# Fitting a helical minibinder to a clostridial PIN domain-containing protein

The binder covers a patch of helices, strands and loops on its target, a PIN domain-containing protein from Clostridia. This surface mixes nonpolar side chains with charged groups and exposed backbone.

The target sequence, possibly one domain of the protein: MGVKEYLLDSNIIIKLWKSHPDILDKIDATTGIDYKISKDIAGELSVKEYKDLNGVAVLSDKFLKLINHIIEIDNNISEEELESMAIVKREQRKNIYYISENKLSANDFKLIALCKRFNNYTLVTEDKKIYNSGLLILGESRVLNLKEFLAEINEILGKDE

The starting binder, 73 residues with two helices facing the target: GMTKEEKIEQLKKQMKDDVMFIQNSLKLFLLHDADKEVSKEEKKYYYKIFKNNMKYYSKEYKKHKKELIEVLK

Here is the predicted structure of the unmutated complex.
């Protein structure tokens, strides 16, 4: 079955947890859409969401829910994939990627590359460089900022009673 | 039988172990994913093991947390 997948960066996750705490659970319960995070984001959040409370090791329930949403395939960008994106210039020694005037780290570029690999992925980011680079590589309909993402999700949730 | 205090300490240790295994599984997974000498087939296999371990230890953590709350009542 076709599922529309939203690839969320860590800033988006954190902002959603703060401002719209139920929205990820609602997406998870909705047929036809889902969300994903990268392995790197999962690693980052596993540290941020850990606390030692009087000798009790606590890892937040909201982080534990993300485990089922970690992308399961190899995140490495093949030379064939890189060649398919002629607009992208790689600086091999520093592992840096240039898309027009946008300079991206390898981890930032991987988000765009994953969405290029999977036609049903939509990238969600507040980072201007990632957003603008994604528009150039993926096209306008495949990249959303937080406001655009919330508007799209709220419309879908309002129809899916 | 175990005393209440002994059960509490056992559950605290079990929860610490559950969290440690979750965090270590993520760390090992990231290391394997970054290793150029690991084949694509091997990475797929390690991802499957990672997913199963994360699911298992997340369930164990929730189970032990629930038991600890009950013992503390």
């Amino acid at each position: 079955m076709g599922v529309k997948e939203y690839l969320l960066d860590s800033n988006i996750i954190i902002k959603l947890w703060k401002s719209h705490p139920d929205i990820l659970d609602k997406i998870d319960a909705t047929t036809g859409i889902d969300y994903k995070i990268s392995k790197d984001i999962a690693g980052e959040l596993s540290v941020k969401e850990y606390k030692d409370l009087n000798g009790v090791a606590v890892l937040s329930d909201k982080f534990l829910k993300l485990i089922n949403h970690i992308i399961e395939i190899d995140n490495n960008i093949s030379e064939e994939e890189l060649e398919s994106m002629a607009i992208v210039k790689r600086e091999q020694r520093k592992n840096i990627y240039y898309i027009s005037e946008n300079k991206l780290s390898a981890n930032d570029f991987k988000l765009i590359a994953l969405c290029k690999r999977f036609n049903n992925y939509t990238l969600v980011t507040e980072d201007k460089k990632i957003y603008n680079s994604g528009l150039l590589i993926l096209g306008e309909s495949r990249v959303l900022n937080l406001k655009e993402f919330l508007a799209e999700i709220n419309e879908i949730l309002g129809k899916d009673e | 039988g175990m005393t209440k205090e002994e059960k509490i300490e056992q559950l605290k240790k079990q929860m610490k172990d559950d969290v440690m295994f979750i965090q270590n599984s993520l760390k090992l997974f990231l290391l394997h994913d970054a290793d150029k000498e690991v084949s694509k087939e091997e990475k797929k296999y390690y991802y499957k093991i990672f997913k199963n371990n994360m699911k298992y230890y997340s369930k164990e953590y929730k189970k032990h947390k629930k038991e600890l709350i009950e013992v503390l009542k």

Each trial makes one or two swaps in the best design so far, called the incumbent. All structures and effects on binding are computational judgments from a model of the complex, not measurements.

## Polar contacts along both helices

Trial 1: What does L30R/Y61F, one swap in each binder helix, do?

Result: Predicted binding is essentially unchanged, and the starting design remains the incumbent. Arg30 keeps leucine's contacts with target Lys39 and Asp40 and adds a salt bridge to Asp40. Phe61, lacking a hydroxyl, loses the hydrogen bond to the target's Leu59 backbone but lies against Val58, Leu59 and Leu64. Gain and loss may cancel, or both may be minor.

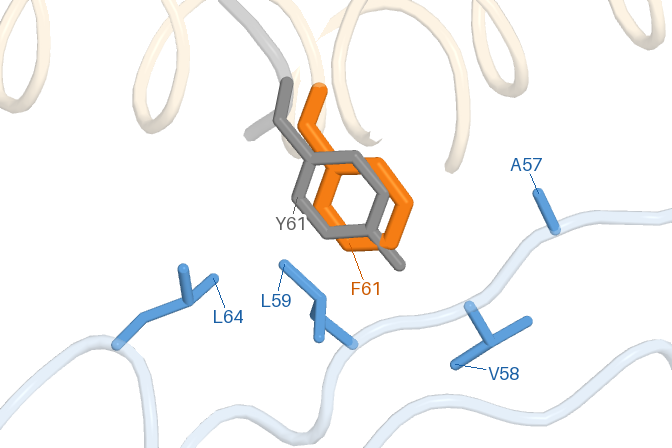
Y61F beside target Ala57, Val58, Leu59 and Leu64, with the old side chain gray, the new one orange and target residues blue. The close-ups each come from a single predicted structure, whose polar contacts are dashed; a bond that most other predictions lack is treated as absent in the text.

Trial 2: How does K36D, a charge reversal in the binder's loop, fare?

Result: It leaves predicted binding about the same and is dropped. Lys36 has no lasting contact with the target, and Asp36 only grazes target Asn76, so neither charge seems to contribute much.

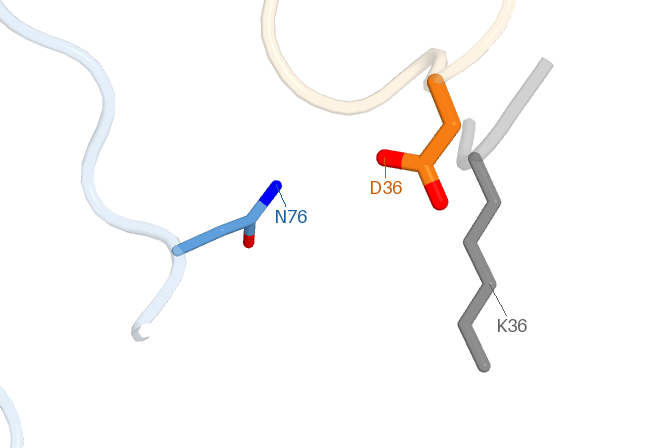
K36D near target Asn76.

Trial 3: What happens when Y47V shrinks a side chain in the second helix?

Result: Predicted binding is greatly improved, making this the incumbent. Tyr47 rests against target Lys39, Ile71 and Glu72 and hydrogen bonds to the backbone of Ile70 and Glu72; valine keeps only a contact with Glu72. Elsewhere, binder Tyr61 gains a hydrogen bond to the target's Ala57 backbone, while binder Val19 and Phe50 lose some packing. The smaller residue may let the helix settle better, but the contacts alone do not explain so large a gain.

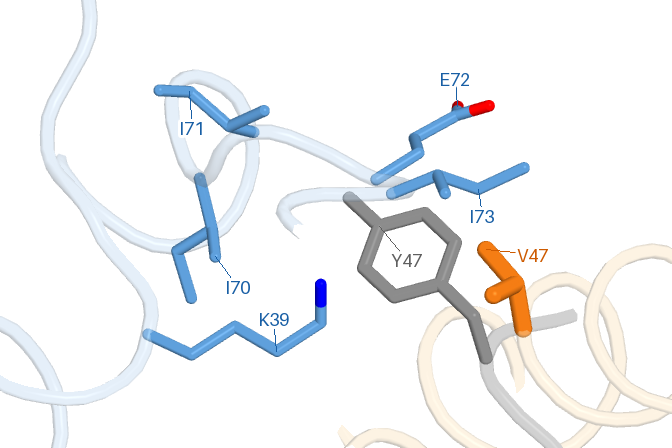
Y47V among target Lys39, Ile70, Ile71, Glu72 and Ile73.

Trial 4: What comes of K16Y/K65R, which replaces a lysine in each helix?

Result: The pair improves predicted binding and is carried forward. In the incumbent, Lys65 hardly reaches target Asp61, whereas Arg65 forms a salt bridge with it. Tyr16 brushes target Tyr50 as well as the Ala57 that lysine brushes, and binder Phe50 gains contact with target Lys39 and Ile70. Arginine's broad charged head suits a carboxylate, though neither swap is tested alone.

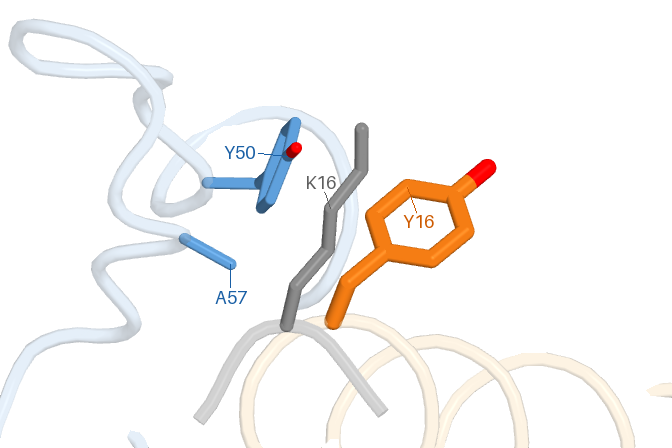
K16Y near target Tyr50 and Ala57.

## The first helix and its neighbours

Trial 5: How does the design respond to L26E in the first helix?

Result: Predicted binding is sharply reduced, so leucine stays. Leu26 sits against target Ala42 and Gly43, while Glu26 finds no stable partner and the binder adopts a different pose. These small target residues offer nothing to offset a charge, so burying glutamate here is probably costly.

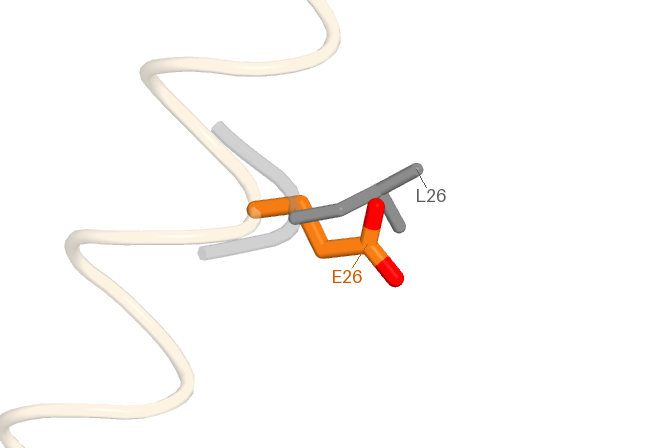
L26E, with the old binder laid onto the new pose and no target residue near enough to draw.

Trial 6: What is the effect of Q23E/D33E, both in the first helix?

Result: There is a large reduction in predicted binding, and the incumbent stands. Gln23 hydrogen bonds to the target's Ser46 backbone, while Asp33 pairs with target Lys39, bonds to the Asp74 backbone and touches Asn75. The variant cannot be placed reliably, so its contacts are unknown. Glutamate lacks glutamine's hydrogen bond donor, which may matter, as may a longer acid near target Asp74.

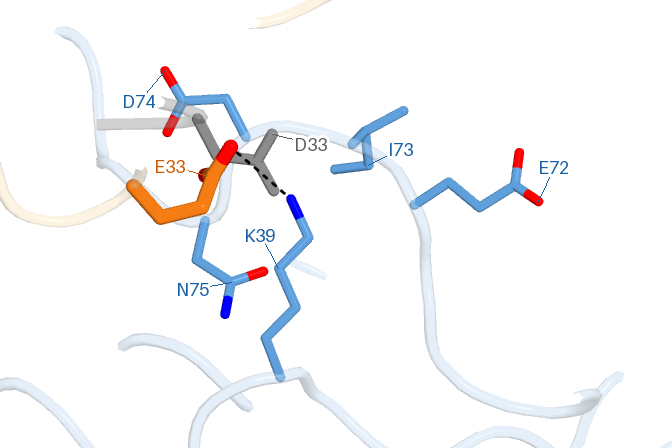
D33E with target Lys39, Glu72, Ile73, Asp74 and Asn75.

Trial 7: Where does Q23A/F50Q, with a swap in each helix, lead?

Result: Predicted binding is greatly reduced, and neither swap is kept. Ala23 cannot make the hydrogen bond to target Ser46, and Gln50 gives up phenylalanine's packing against target Lys39 and Ile70. New contacts from binder Lys51 and Met54 apparently fail to compensate. Either loss, or both, could be responsible.

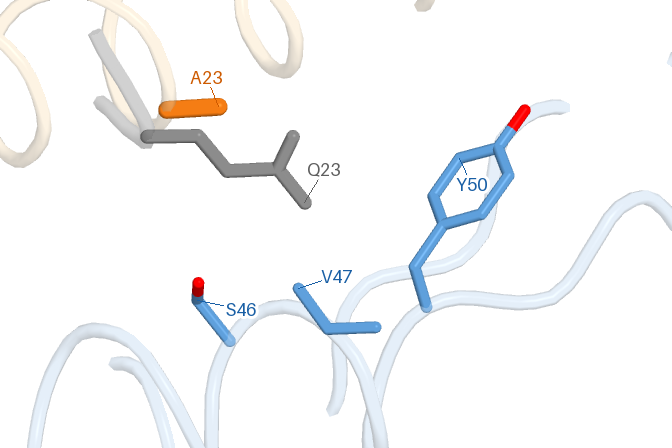
Q23A facing target Ser46, Val47 and Tyr50.

Trial 8: What about A34L/R65Q, late in the first and second helices respectively?

Result: This reduces predicted binding and is set aside. Position 34 only skims the target's loop around Asn76 with either side chain. Neutral Gln65 loses the salt bridge to target Asp61, and binder Tyr61 loses its bond to the target's Ala57 backbone. The missing charge pair looks the likelier cause, though it is not isolated.

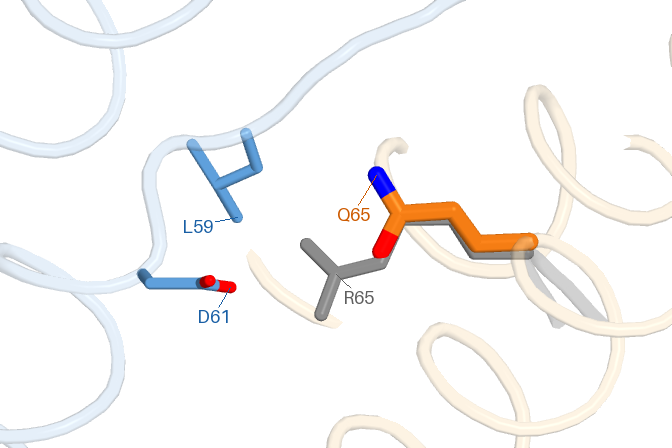
R65Q beside target Leu59 and Asp61.

Trial 9: How does M15A/Q23R, within the first helix, turn out?

Result: Predicted binding is strongly reduced, leaving the incumbent in place. Ala15 loses methionine's contact with target Val56 and just brushes Ala57. Arg23 leans on target Tyr50 instead of bonding to the Ser46 backbone. Three different replacements of Gln23 now accompany large losses, suggesting that its hydrogen bond matters, although each comes with a second swap.

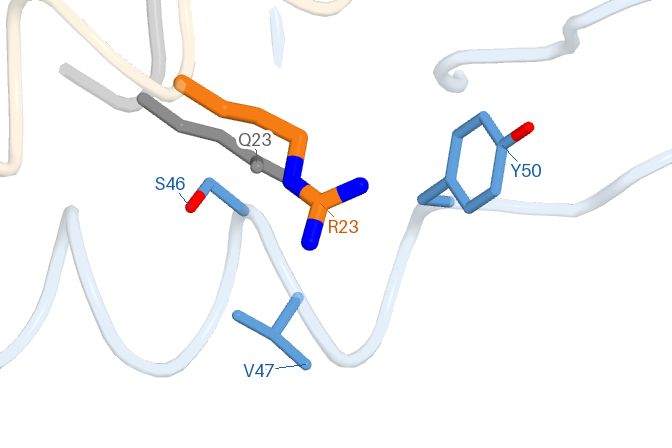
Q23R facing target Ser46, Val47 and Tyr50.

Trial 10: What follows from K12L/M54F, which alters both helices?

Result: The pair is discarded, with predicted binding much reduced. Lys12 hydrogen bonds to the target's Asn54 backbone and lies along Gly55 and Val56, while Met54 of the binder meets target Ile67. No dependable pose emerges for the variant. Leucine's side chain cannot hydrogen bond, and a rigid ring may not fit where flexible methionine does, but the cause is unresolved.

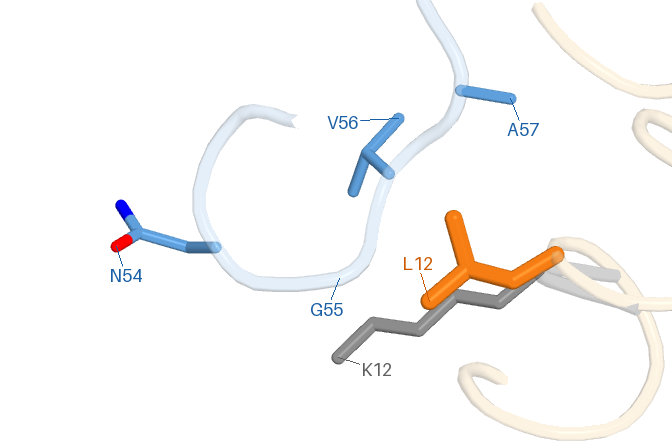
K12L, with the variant laid onto the earlier design's pose beside target Asn54, Gly55, Val56 and Ala57.

## The packed face and its rim

Trial 11: What does F29M, in the first helix, change?

Result: Predicted binding is improved, and Met29 joins the incumbent. Both side chains lie against target Lys39. With methionine, binder Asp33 and Val47 also close onto that lysine and the Asp33 backbone bonds to target Asn76, although binder Lys12 loses its bond to target Asn54. A flexible chain in place of a ring may let the neighbours fit more snugly.

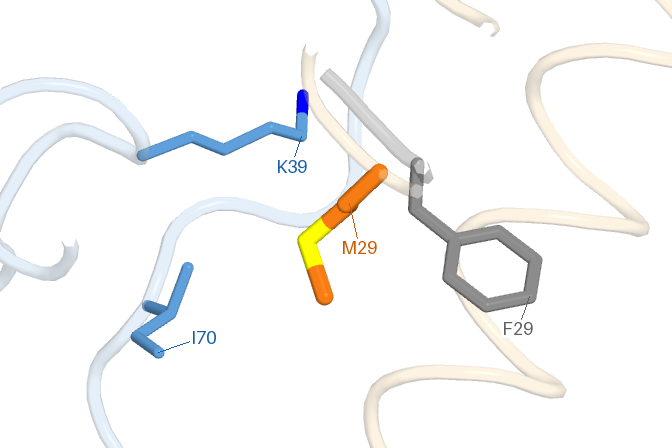
F29M next to target Lys39 and Ile70.

Trial 12: How does E67Q, removing a charge from the second helix, compare?

Result: Predicted binding holds about level, and the swap is not adopted. Neither side chain engages the target steadily, which probably explains the indifference. Binder Lys55 loses contact with target Asn68 at no evident cost.

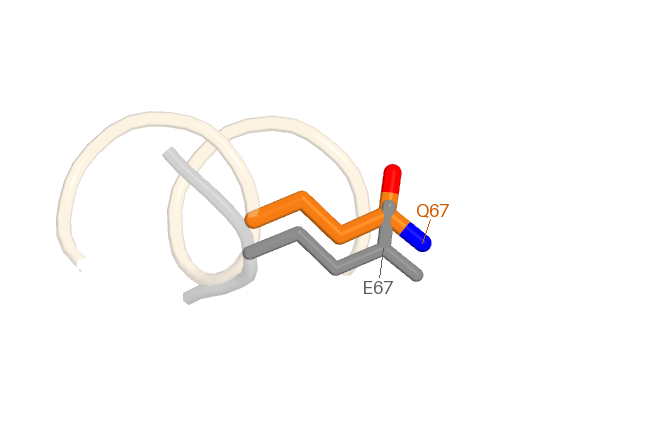
E67Q, with no target residue close enough to show.

Trial 13: What happens with L26I/K55N, one swap per helix?

Result: Improved predicted binding makes this the new incumbent. Ile26 covers target Ala42 and Gly43, where the preceding design's leucine reaches only Ala42. Asn55 turns lysine's simple contact with target Asn68 into a hydrogen bond, and binder Met29 gains contact with target Ile70. Closer nonpolar fit and amide pairing are both plausible contributors.

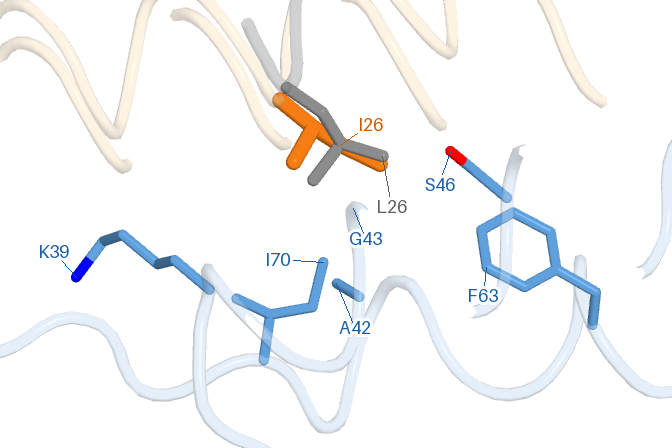
L26I among target Lys39, Ala42, Gly43, Ser46, Phe63 and Ile70.

Trial 14: How does D33G/M54L, again spanning both helices, perform?

Result: Predicted binding is reduced, so both swaps are dropped. Gly33 loses the salt bridge to target Lys39 and the backbone bond to Asn76, merely grazing Asn75. Leu54 keeps target Ile67 but lacks methionine's reach to Ile70. Both losses could matter, as could glycine's tendency to loosen a helix.

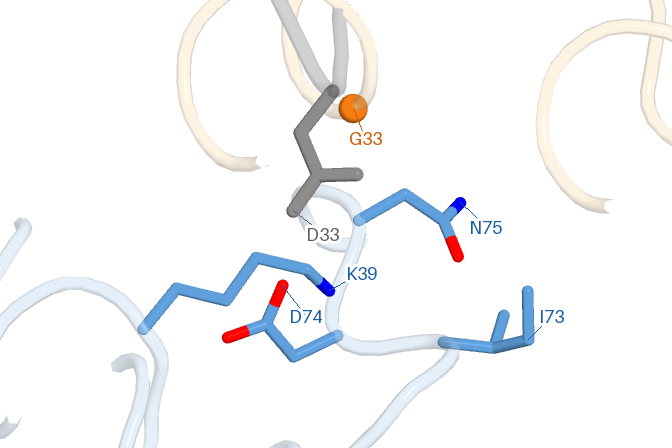
D33G near target Lys39, Ile73, Asp74 and Asn75.

Trial 15: What does L30I, in the first helix, do?

Result: There is no appreciable change in predicted binding, and leucine stays. Ile30 keeps the contact with target Lys39 but not Asp40, suggesting that packing against this acid counts for little.

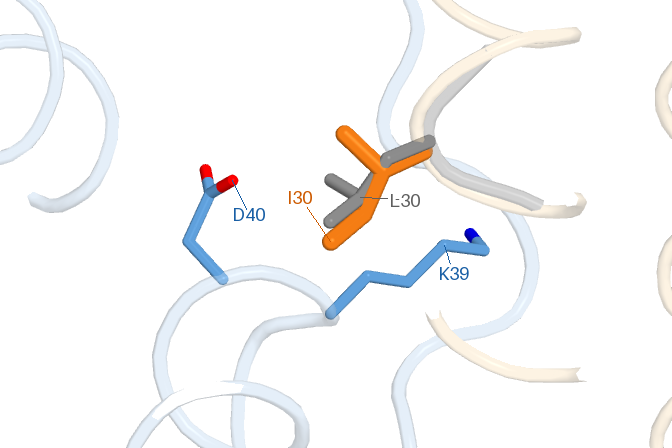
L30I beside target Lys39 and Asp40.

Trial 16: And L30I/L72K, which adds a swap at the end of the second helix?

Result: Predicted binding is again about unchanged, and the incumbent remains. Ile30 once more touches only target Lys39. Leu72 has no steady target partner and Lys72 scarcely reaches target Val56, so this position appears peripheral.

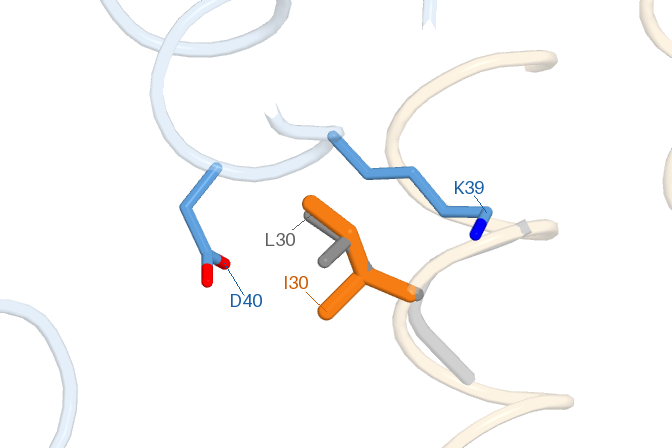
L30I in the paired variant, with target Lys39 and Asp40.

Trial 17: What comes of M15A/K48R, in the first and second helices respectively?

Result: Predicted binding stays much the same, and the pair is not kept. Ala15 gives up the contact with target Val56, while Arg48 turns a glancing approach to target Glu72 into a salt bridge. The two may offset each other. That M15A is tolerated here points toward Q23R as the main problem in trial 9.

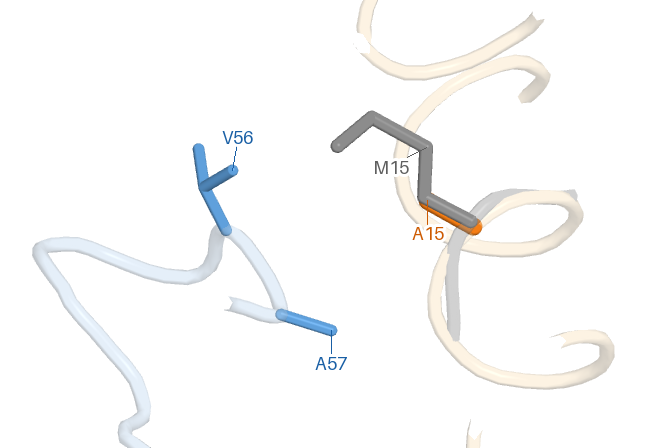
M15A near target Val56 and Ala57.

## The whole interface

The best design comes from trial 13 and carries K16Y/L26I/F29M/Y47V/K55N/K65R. Its predicted binding is greatly improved over the start, and its interface is modelled with confidence.

Its sequence: GMTKEEKIEQLKKQMYDDVMFIQNSIKLMLLHDADKEVSKEEKKYYVKIFKNNMNYYSKEYKKHRKELIEVLK

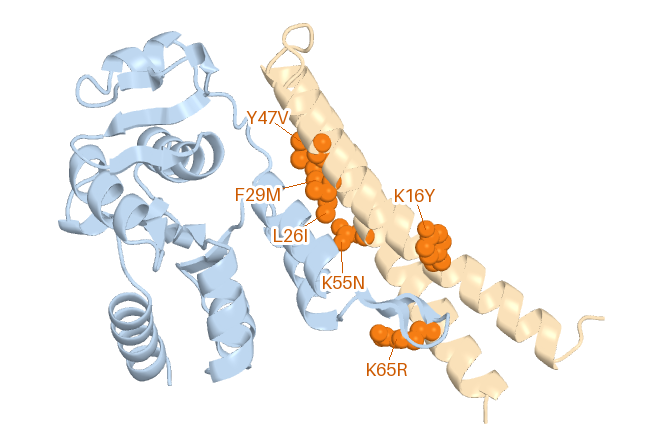
The whole final complex, with the target pale blue, the binder pale orange and side chains that differ from the start as orange spheres.

Along the first binder helix, the predictions favor a nonpolar residue at 26 over target Ala42 and Gly43, and methionine over phenylalanine at 29 against target Lys39. Paired swaps also support keeping Gln23 for the target's Ser46 backbone and Asp33 for its Lys39. Binder Val19 and Ile22 cover target Leu59, but their importance is untested.

Along the second helix, the clearest preference is for compact valine over tyrosine at 47, even though tyrosine makes more contacts. With the caution due to paired swaps, the predictions also favor Met54 against target Ile67 and Ile70, Asn55 opposite target Asn68, and Arg65 opposite target Asp61.

Binder positions 30, 36, 67 and 72 tolerate the swaps tried. The predictions argue against an acid at 26 and aromatic bulk at 29 or 47, and, less directly, against replacing Gln23, removing the charges at 33 and 65, or combining leucine at 12 with phenylalanine at 54.